# Shaping a minibinder against a winged helix-turn-helix protein

This site asks a binder to cover exposed aromatic side chains while also accommodating the polar and positively charged groups around them. The target was a winged helix-turn-helix domain-containing protein from Pseudomonadota, and the binder was a 77-residue helical minibinder. All structures and binding outcomes here were computed, and none came from an assay.

Target sequence: MLPSYQDLMKPVLEAAKNEEVKLSNVVDLLAERFNLSEDERTELLPSGRQAAFTNRVGWAKTYLTKAGLLDSTRRGHFVITELGQDALISGEEINNQYLKHFDDFNAFTKQKNGDSSKVEETTLQRQTKFCARPTNKSTMN

Starting binder: SFDEADDDALIAFIDFKEAVEKGQKAKIASTANKVADKLERLAEEAKKSGDDYEEDEMTVQRFLSDFDELLAIIAAQ

Predicted structure:
């Protein structure tokens, strides 16, 4: 049975702990680490758009990044942060409940300015953090 | 930018997922419409990606896959 995206959070974090990694390479690495059969590796979600395992690794990466445990260095690439290293060292189970301890994770779902209350401190921290992504070689304009 | 559209899509998607999981029928329609709007913008930004297109398309397909899944759950109720 395929792991859930929450089961994949710690493995994804570990994959990025020593160097910048690319998401597609992490999918391949974890498929090998979990000993996925070819059928499991290629099993599509019901929509037929994306393999289930690929989708779940992507969600694990996304949630870890919003919690501040990973840093998006450039498109599709990421590396562990100091908070991510601390999480691995802590021995804690890394899942959505664990991620709720981080203000950045809670911030991206709710709109509240200036309040130090962790429950209500959301969008300001997100805007500050993500608006400062300077490596844009891009070019989207 | 793609990164801004990605953040906006994620916020809308989490609101939609919560509405579906909690059975909040009034919020399901409004949050679904917001997700569709944000994913349209995200897909537009992905077309501008050049060398980053494969990674951006993975992100777009991730949202679309889970959106289709949640819509199918609603339709079965």
């Amino acid at each position: 049975m395929l792991p859930s995206y929450q089961d994949l959070m710690k493995p994804v974090l570990e994959a990025a702990k020593n160097e910048e990694v690319k998401l597609s390479n992490v999918v391949d690495l974890l498929a090998e680490r979990f000993n996925l059969s070819e059928d499991e590796r290629t099993e599509l979600l019901p929509s037929g758009r994306q393999a289930a395992f690929t989708n779940r690794v992507g969600w694990a990466k996304t949630y870890l990044t919003k919690a501040g445990l990973l840093d998006s260095t450039r498109r599709g690439h990421f590396v562990i942060t100091e908070l991510g290293q601390d999480a691995l060292i802590s021995g804690e189970e890394i899942n959505n409940q664990y991620l709720k301890h981080f203000d950045d994770f809670n911030a991206f779902t709710k709109q509240k300015n200036g309040d130090s209350s962790k429950v209500e401190e959301t969008t300001l921290q997100r805007q500050t953090k993500f608006c400062a992504r300077p490596t844009n070689k891009s070019t989207m304009n | 930018s793609f990164d801004e559209a990605d953040d906006d899509a994620l916020i809308a998607f989490i609101d939609f997922k919560e509405a579906v999981e909690k059975g909040q029928k009034a919020k399901i329609a409004s949050t679904a419409n917001k997700v569709a709007d944000k994913l349209e913008r995200l897909a537009e930004e992905a077309k501008k990606s050049g060398d980053d297109y494969e990674e951006d398309e993975m992100t777009v397909q991730r949202f679309l896959s889970d959106f289709d899944e949640l819509l199918a759950i609603i339709a079965a109720q």

In the starting model, binder helix 1 lay against the target's Trp59, Thr62, Lys66, Phe108 and Thr109. Helix 3 also touched Trp59, along with Asn55 and the loops carrying Arg49, Gln50 and Arg75. Each step mutated the parent sequence, meaning the best design up to that point, and was compared with it.

## Step 1: L10D/M58Q

The L10D/M58Q variant was predicted to bind far worse and was set aside. Leu10 in binder helix 1 had rested against the target's Trp59, Thr62, Lys66 and Phe108. Met58 in helix 3 had touched target Leu23 and Ser24 and made a backbone hydrogen bond to Gln50. The variant had no reliable pose. Burying a carboxylate between aromatics is plausibly costly, but the two mutations could not be separated.

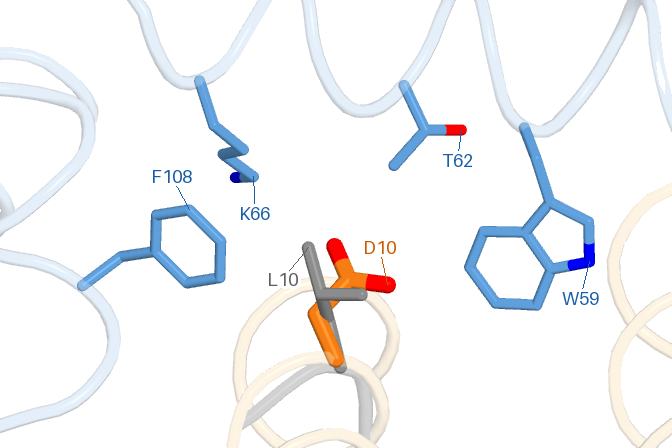
L10D laid onto the parent pose near target Trp59, Thr62, Lys66 and Phe108, with the old side chain gray, the new one orange and target residues blue. In every panel, a dashed line is a polar contact in that particular model; the text goes by what most predictions agree on, which may be fewer bonds.

## Step 2: D7W/D56Y

D7W/D56Y made predicted binding much weaker, so the parent sequence stayed. Binder Asp7 (helix 1) and Asp56 (helix 3) had formed salt bridges with target Lys66 and Arg75, respectively. In a shifted pose, Trp7 lay against the lysine and Tyr56 hydrogen-bonded to the arginine, while binder Phe2 and Asp3 lost hold of Arg75. Neutral rings seemed poor substitutes for charge pairing.

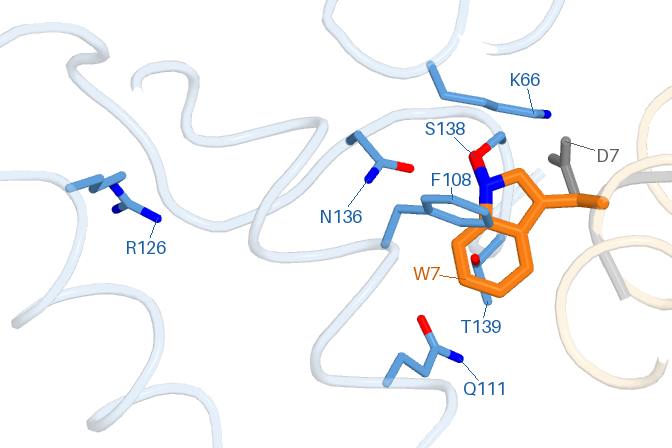
D7W with nearby target residues, including Lys66, Phe108 and Gln111.

## Step 3: D7T

In the computational screen, D7T was predicted to weaken binding and was dropped. The pose moved, and binder Thr7 offered target Lys66 a hydrogen bond in place of the salt bridge. This single mutation suggested that the lysine preferred an acidic partner to a neutral hydroxyl.

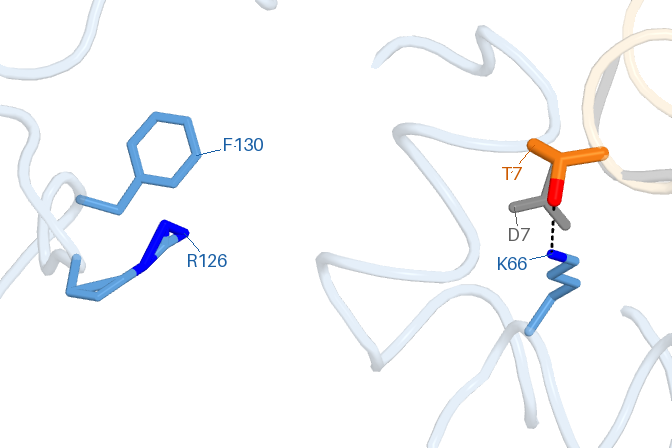
D7T with target Lys66, Arg126 and Phe130.

## Step 4: R62V

Introducing R62V lowered predicted binding sharply, and it was not kept. Arg62 in binder helix 3 had stretched across target Asn55, Gly58 and Trp59, despite the nearby positive charge of Lys61. With valine, no dependable pose emerged. A short, branched side chain probably could not cover that surface, and valine also suits helices poorly.

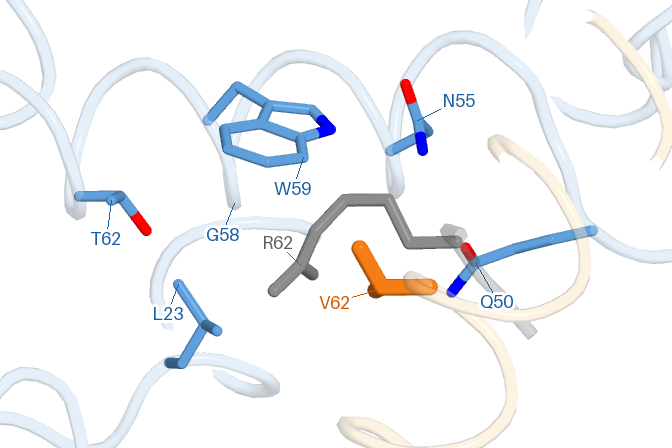
R62V with target residues including Asn55, Gly58 and Trp59.

## Step 5: D56W/Q61W

The model indicated that D56W/Q61W greatly weakened the interface, leaving the parent sequence in place. In binder helix 3, Asp56 had paired with target Arg75 and Gln61 had leaned on Gln50. The variant could not be placed with confidence. Lost charge pairing or added bulk beside these polar loops could have been responsible.

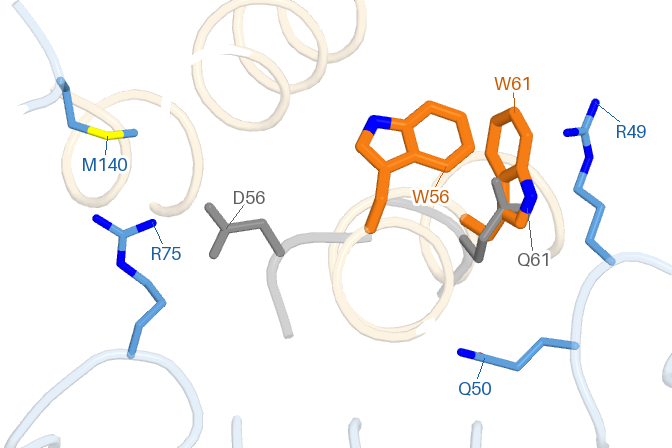
D56W/Q61W laid onto the parent pose, with target residues including Arg49, Gln50 and Arg75.

## Step 6: L10D/D56Y

The L10D/D56Y variant was expected to bind far worse and was discarded. The pose shifted, and binder Asp10 formed a salt bridge with target Lys66 but lacked leucine's contacts with Trp59 and Phe108. Tyr56 only grazed target Arg75, which also lost its salt bridge to binder Asp3. The new ion pair apparently did not repay these combined losses.

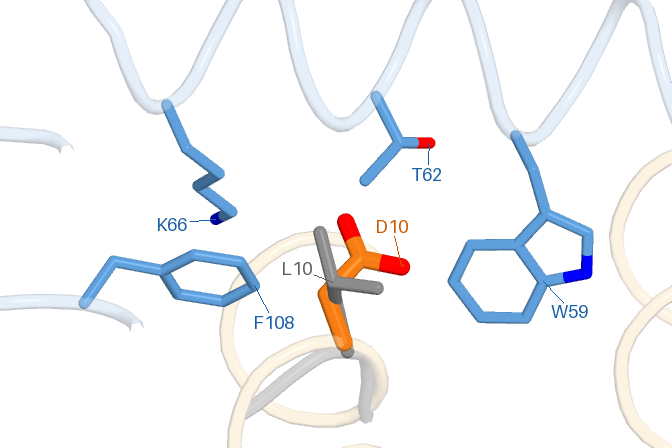
L10D near target Trp59, Thr62, Lys66 and Phe108, with the old binder laid onto the new pose.

## Step 7: M58L

M58L made little difference to predicted binding and was not adopted. In an altered pose, binder Leu58 kept the backbone hydrogen bond to target Gln50 but gave up methionine's contacts with Leu23 and Ser24. Binder Arg62 gained a backbone hydrogen bond to target Asn55. The lost packing therefore appeared dispensable or easily offset.

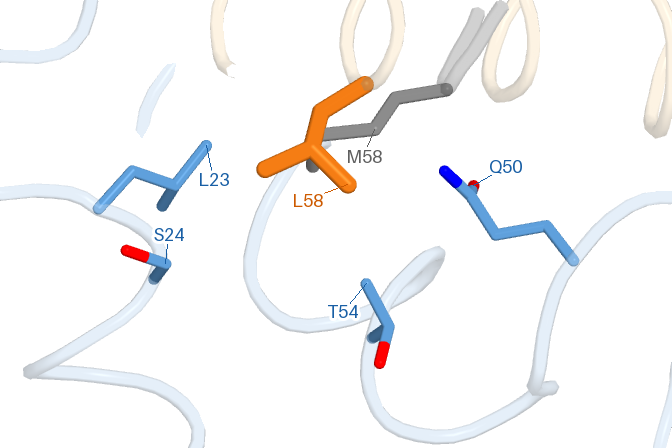
M58L with target Leu23, Ser24, Gln50 and Thr54.

## Step 8: D3Y/D7E

In the screen, D3Y/D7E was predicted to leave binding about unchanged, and the parent sequence stayed. Both helix 1 aspartates had made salt bridges. After a shift in pose, binder Tyr3 lay against target Arg74 and Arg75 and hydrogen-bonded to the latter's backbone, while Glu7 scarcely reached Lys66. Tyrosine's gains may have balanced the lost pairing, or glutamate's retained charge may have sufficed.

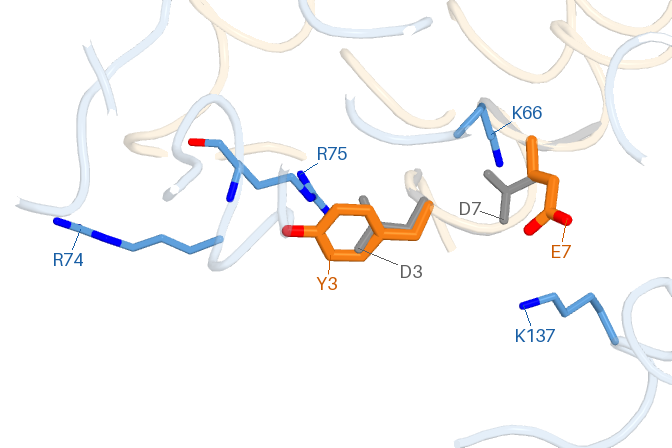
D3Y/D7E near target Lys66, Arg74 and Arg75, with the old binder laid onto the new pose.

## Step 9: D6F/D8N

Introducing D6F/D8N raised predicted binding, and this variant became the parent sequence. Neither helix 1 aspartate had touched the target consistently. Binder Phe6 now rested on target Thr62, while Asn8 still made no lasting contact. The pose adjusted, moving binder Arg62 away from target Lys61 and giving it a backbone hydrogen bond to Asn55. Added nonpolar coverage was a plausible cause, though removing negative charge from the helix could also have helped.

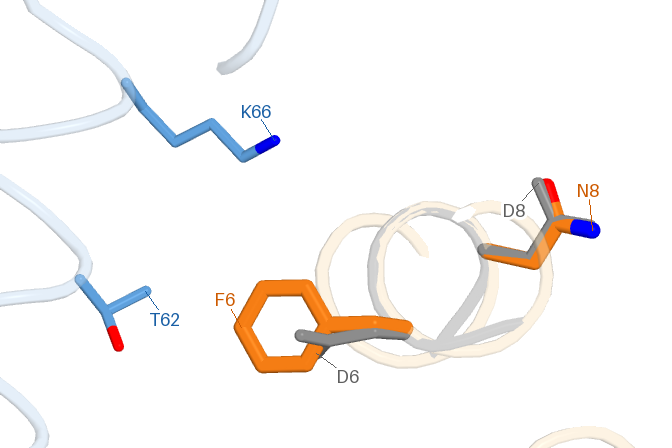
D6F/D8N with target Thr62 and Lys66, the old binder laid onto the new pose.

## Step 10: M58K

According to the model, M58K weakened the interface, so it was dropped. Binder Lys58 retained the backbone hydrogen bond to target Gln50 but not methionine's packing against it. In the shifted pose, binder Leu10 left target Trp59, although Glu18 found a salt bridge with target Lys112. Since leucine had been tolerated at position 58, the positive charge was the likelier problem.

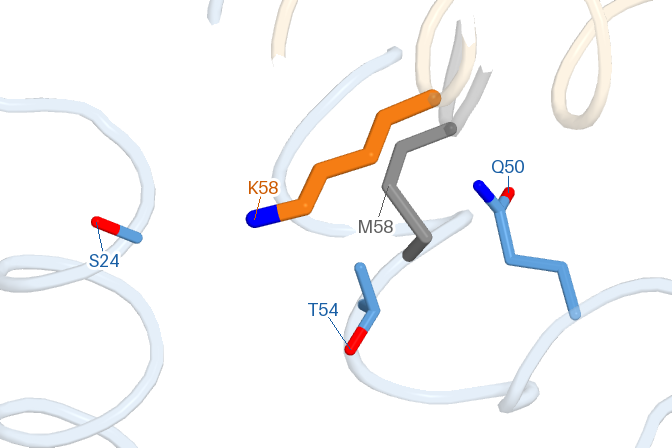
M58K with target Ser24, Gln50 and Thr54.

## Step 11: E55Q

The E55Q variant was predicted to bind about equally and was not carried forward. Glutamine in binder helix 3 touched target Gly76 just as glutamate had, and binder Arg62 gained hydrogen bonds to target Thr62 and the Gly58 backbone. The charge at binder position 55 seemed to matter little.

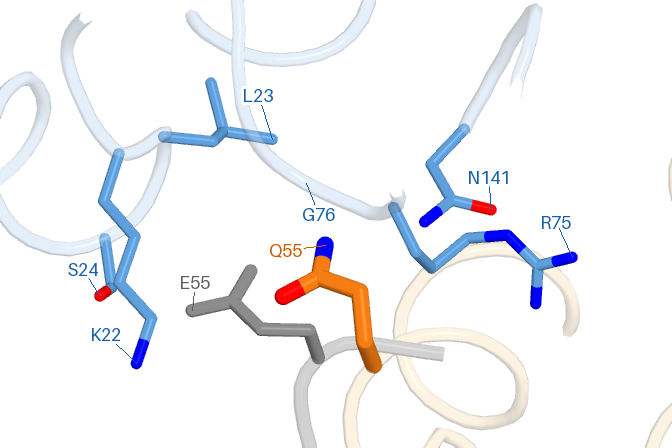
E55Q with target residues including Lys22, Arg75 and Gly76.

## Step 12: I11L/R62M

I11L/R62M left computed binding much the same, and the parent sequence remained. In binder helix 1, Leu11 kept isoleucine's contact with target Phe108 and added Gln111, while Ile14 slipped off Phe108. Binder Met62 preserved the backbone hydrogen bond to target Asn55 and still covered Gly58 and Trp59. Set beside valine, this suggested that reach mattered more than charge there, though the accompanying mutation left some doubt.

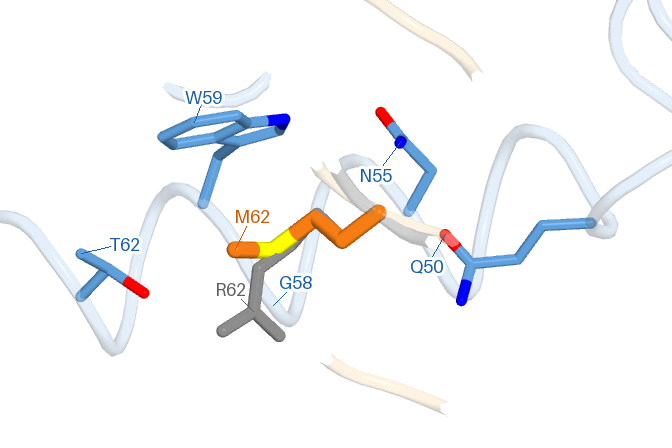
R62M near target Asn55, Gly58 and Trp59, with the old binder laid onto the new pose.

## Step 13: D66S

The screen predicted that D66S strengthened binding, making it the new parent sequence. Like aspartate, Ser66 in binder helix 3 hydrogen-bonded to target Asn55 and Trp59 and touched the tryptophan. The pose shifted, bringing binder Lys17 to target Tyr5 and binder Glu55 to Arg75. The unchanged local contacts did not explain the gain, but a neutral hydroxyl may have been cheaper to bury than a carboxylate.

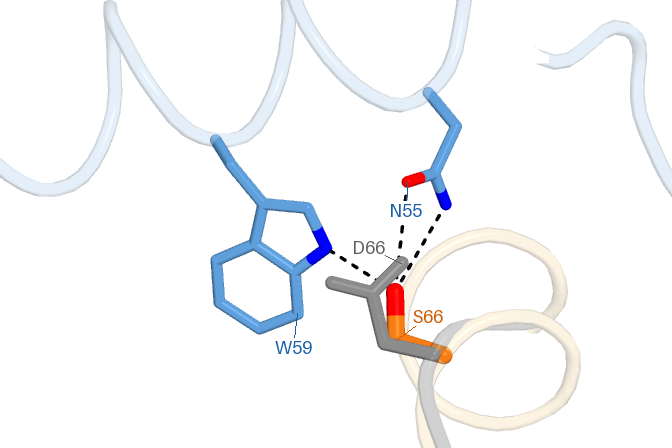
D66S with target Asn55 and Trp59, the old binder laid onto the new pose.

## Step 14: S66M

Introducing S66M lowered predicted binding, so serine stayed. In a shifted pose, binder Met66 still touched target Trp59 but no longer hydrogen-bonded to it or to Asn55. Both serine and aspartate had made those bonds, suggesting that this spot called for a small polar group.

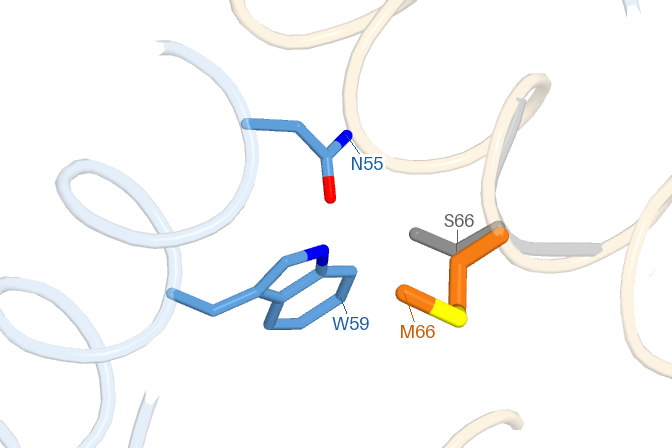
S66M with target Asn55 and Trp59, the old binder laid onto the new pose.

## Step 15: R62S

The model indicated that R62S severely weakened the interface, and it was rejected. Binder Ser62 kept the backbone hydrogen bond to target Asn55 and added a hydrogen bond to Gln50, but left Gly58 and Trp59. The pose moved, and binder Met58 lost its own bond to Gln50. As with valine, a short side chain apparently could not replace the packing that arginine or methionine supplied.

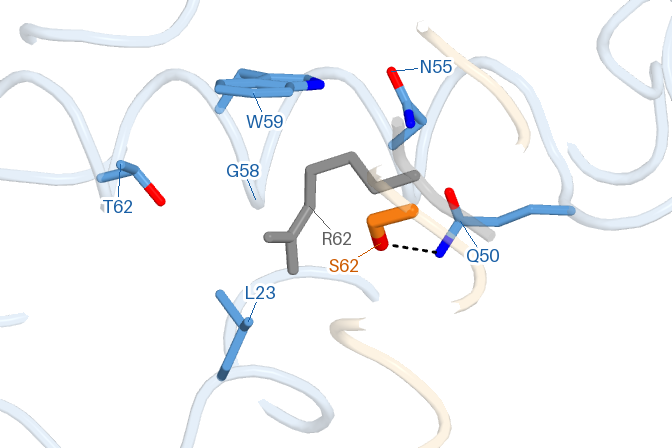
R62S with target residues including Gln50, Asn55, Gly58 and Trp59.

## Step 16: F13Y/I14M

The F13Y/I14M variant was predicted to bind better and became the parent sequence. In binder helix 1, Tyr13 lay on target Trp59 as phenylalanine had. Met14 kept isoleucine's contacts with target Phe108 and Thr109 and also reached Tyr63 and Phe105. The pose shifted, and binder Lys17 lost its hydrogen bond to target Tyr5. Flexible methionine may have fitted the aromatic cluster more fully, but neither mutation was tested alone.

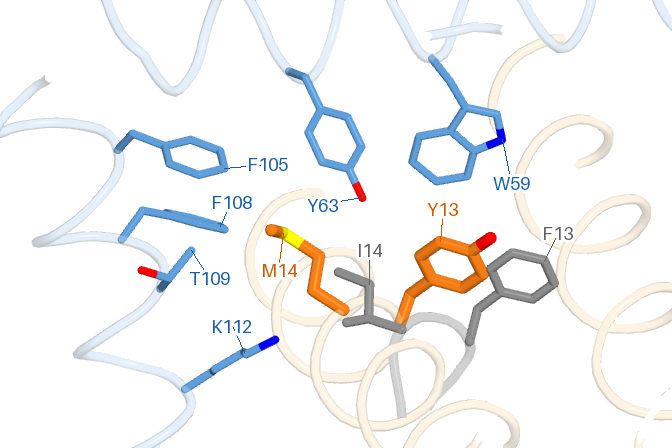
F13Y/I14M with target residues including Trp59, Tyr63, Phe105 and Phe108.

## The resulting design

The best design carried D6F/D8N/F13Y/I14M/D66S. It was predicted to bind far better than the starting binder, with a confidently modelled interface.

Final binder: SFDEAFDNALIAYMDFKEAVEKGQKAKIASTANKVADKLERLAEEAKKSGDDYEEDEMTVQRFLSSFDELLAIIAAQ

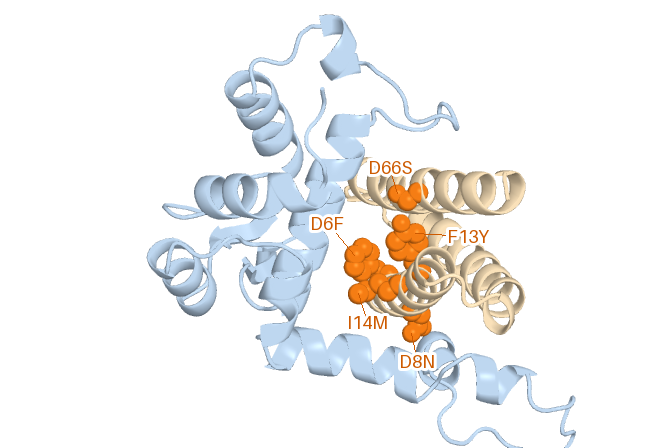
The whole final complex, with the target pale blue, the binder pale orange and side chains that differ from the start shown as orange spheres.

## What this target wants from a binder

The predictions favored broad coverage of the target's aromatic patch by helix 1. Binder Leu10 and Tyr13 met Trp59, Ile11 met Phe108, and Met14 reached into Tyr63, Phe105 and Phe108, with Phe6 extending the surface over target Thr62. Most of the evidence for these positions came from paired mutations.

In helix 3, the predictions favored a long side chain at binder position 62, arginine or probably methionine, across target Gly58 and Trp59. Position 66 did best with a small, neutral hydrogen-bonding group facing target Asn55 and Trp59. Position 58 accepted methionine or leucine, with its backbone bonded to target Gln50, and position 55 did not appear to need its charge.

Around this core, the favored design paired acids with the target's basic residues: binder Asp7 with Lys66, Asp3, Asp52 and Asp56 with Arg75, and Asp68 with Arg49. The predictions argued against short side chains at binder position 62, lysine at 58, methionine at 66 and threonine at 7. Aspartate at 10 and aromatics at 56 also looked best avoided, although each was seen only alongside another mutation.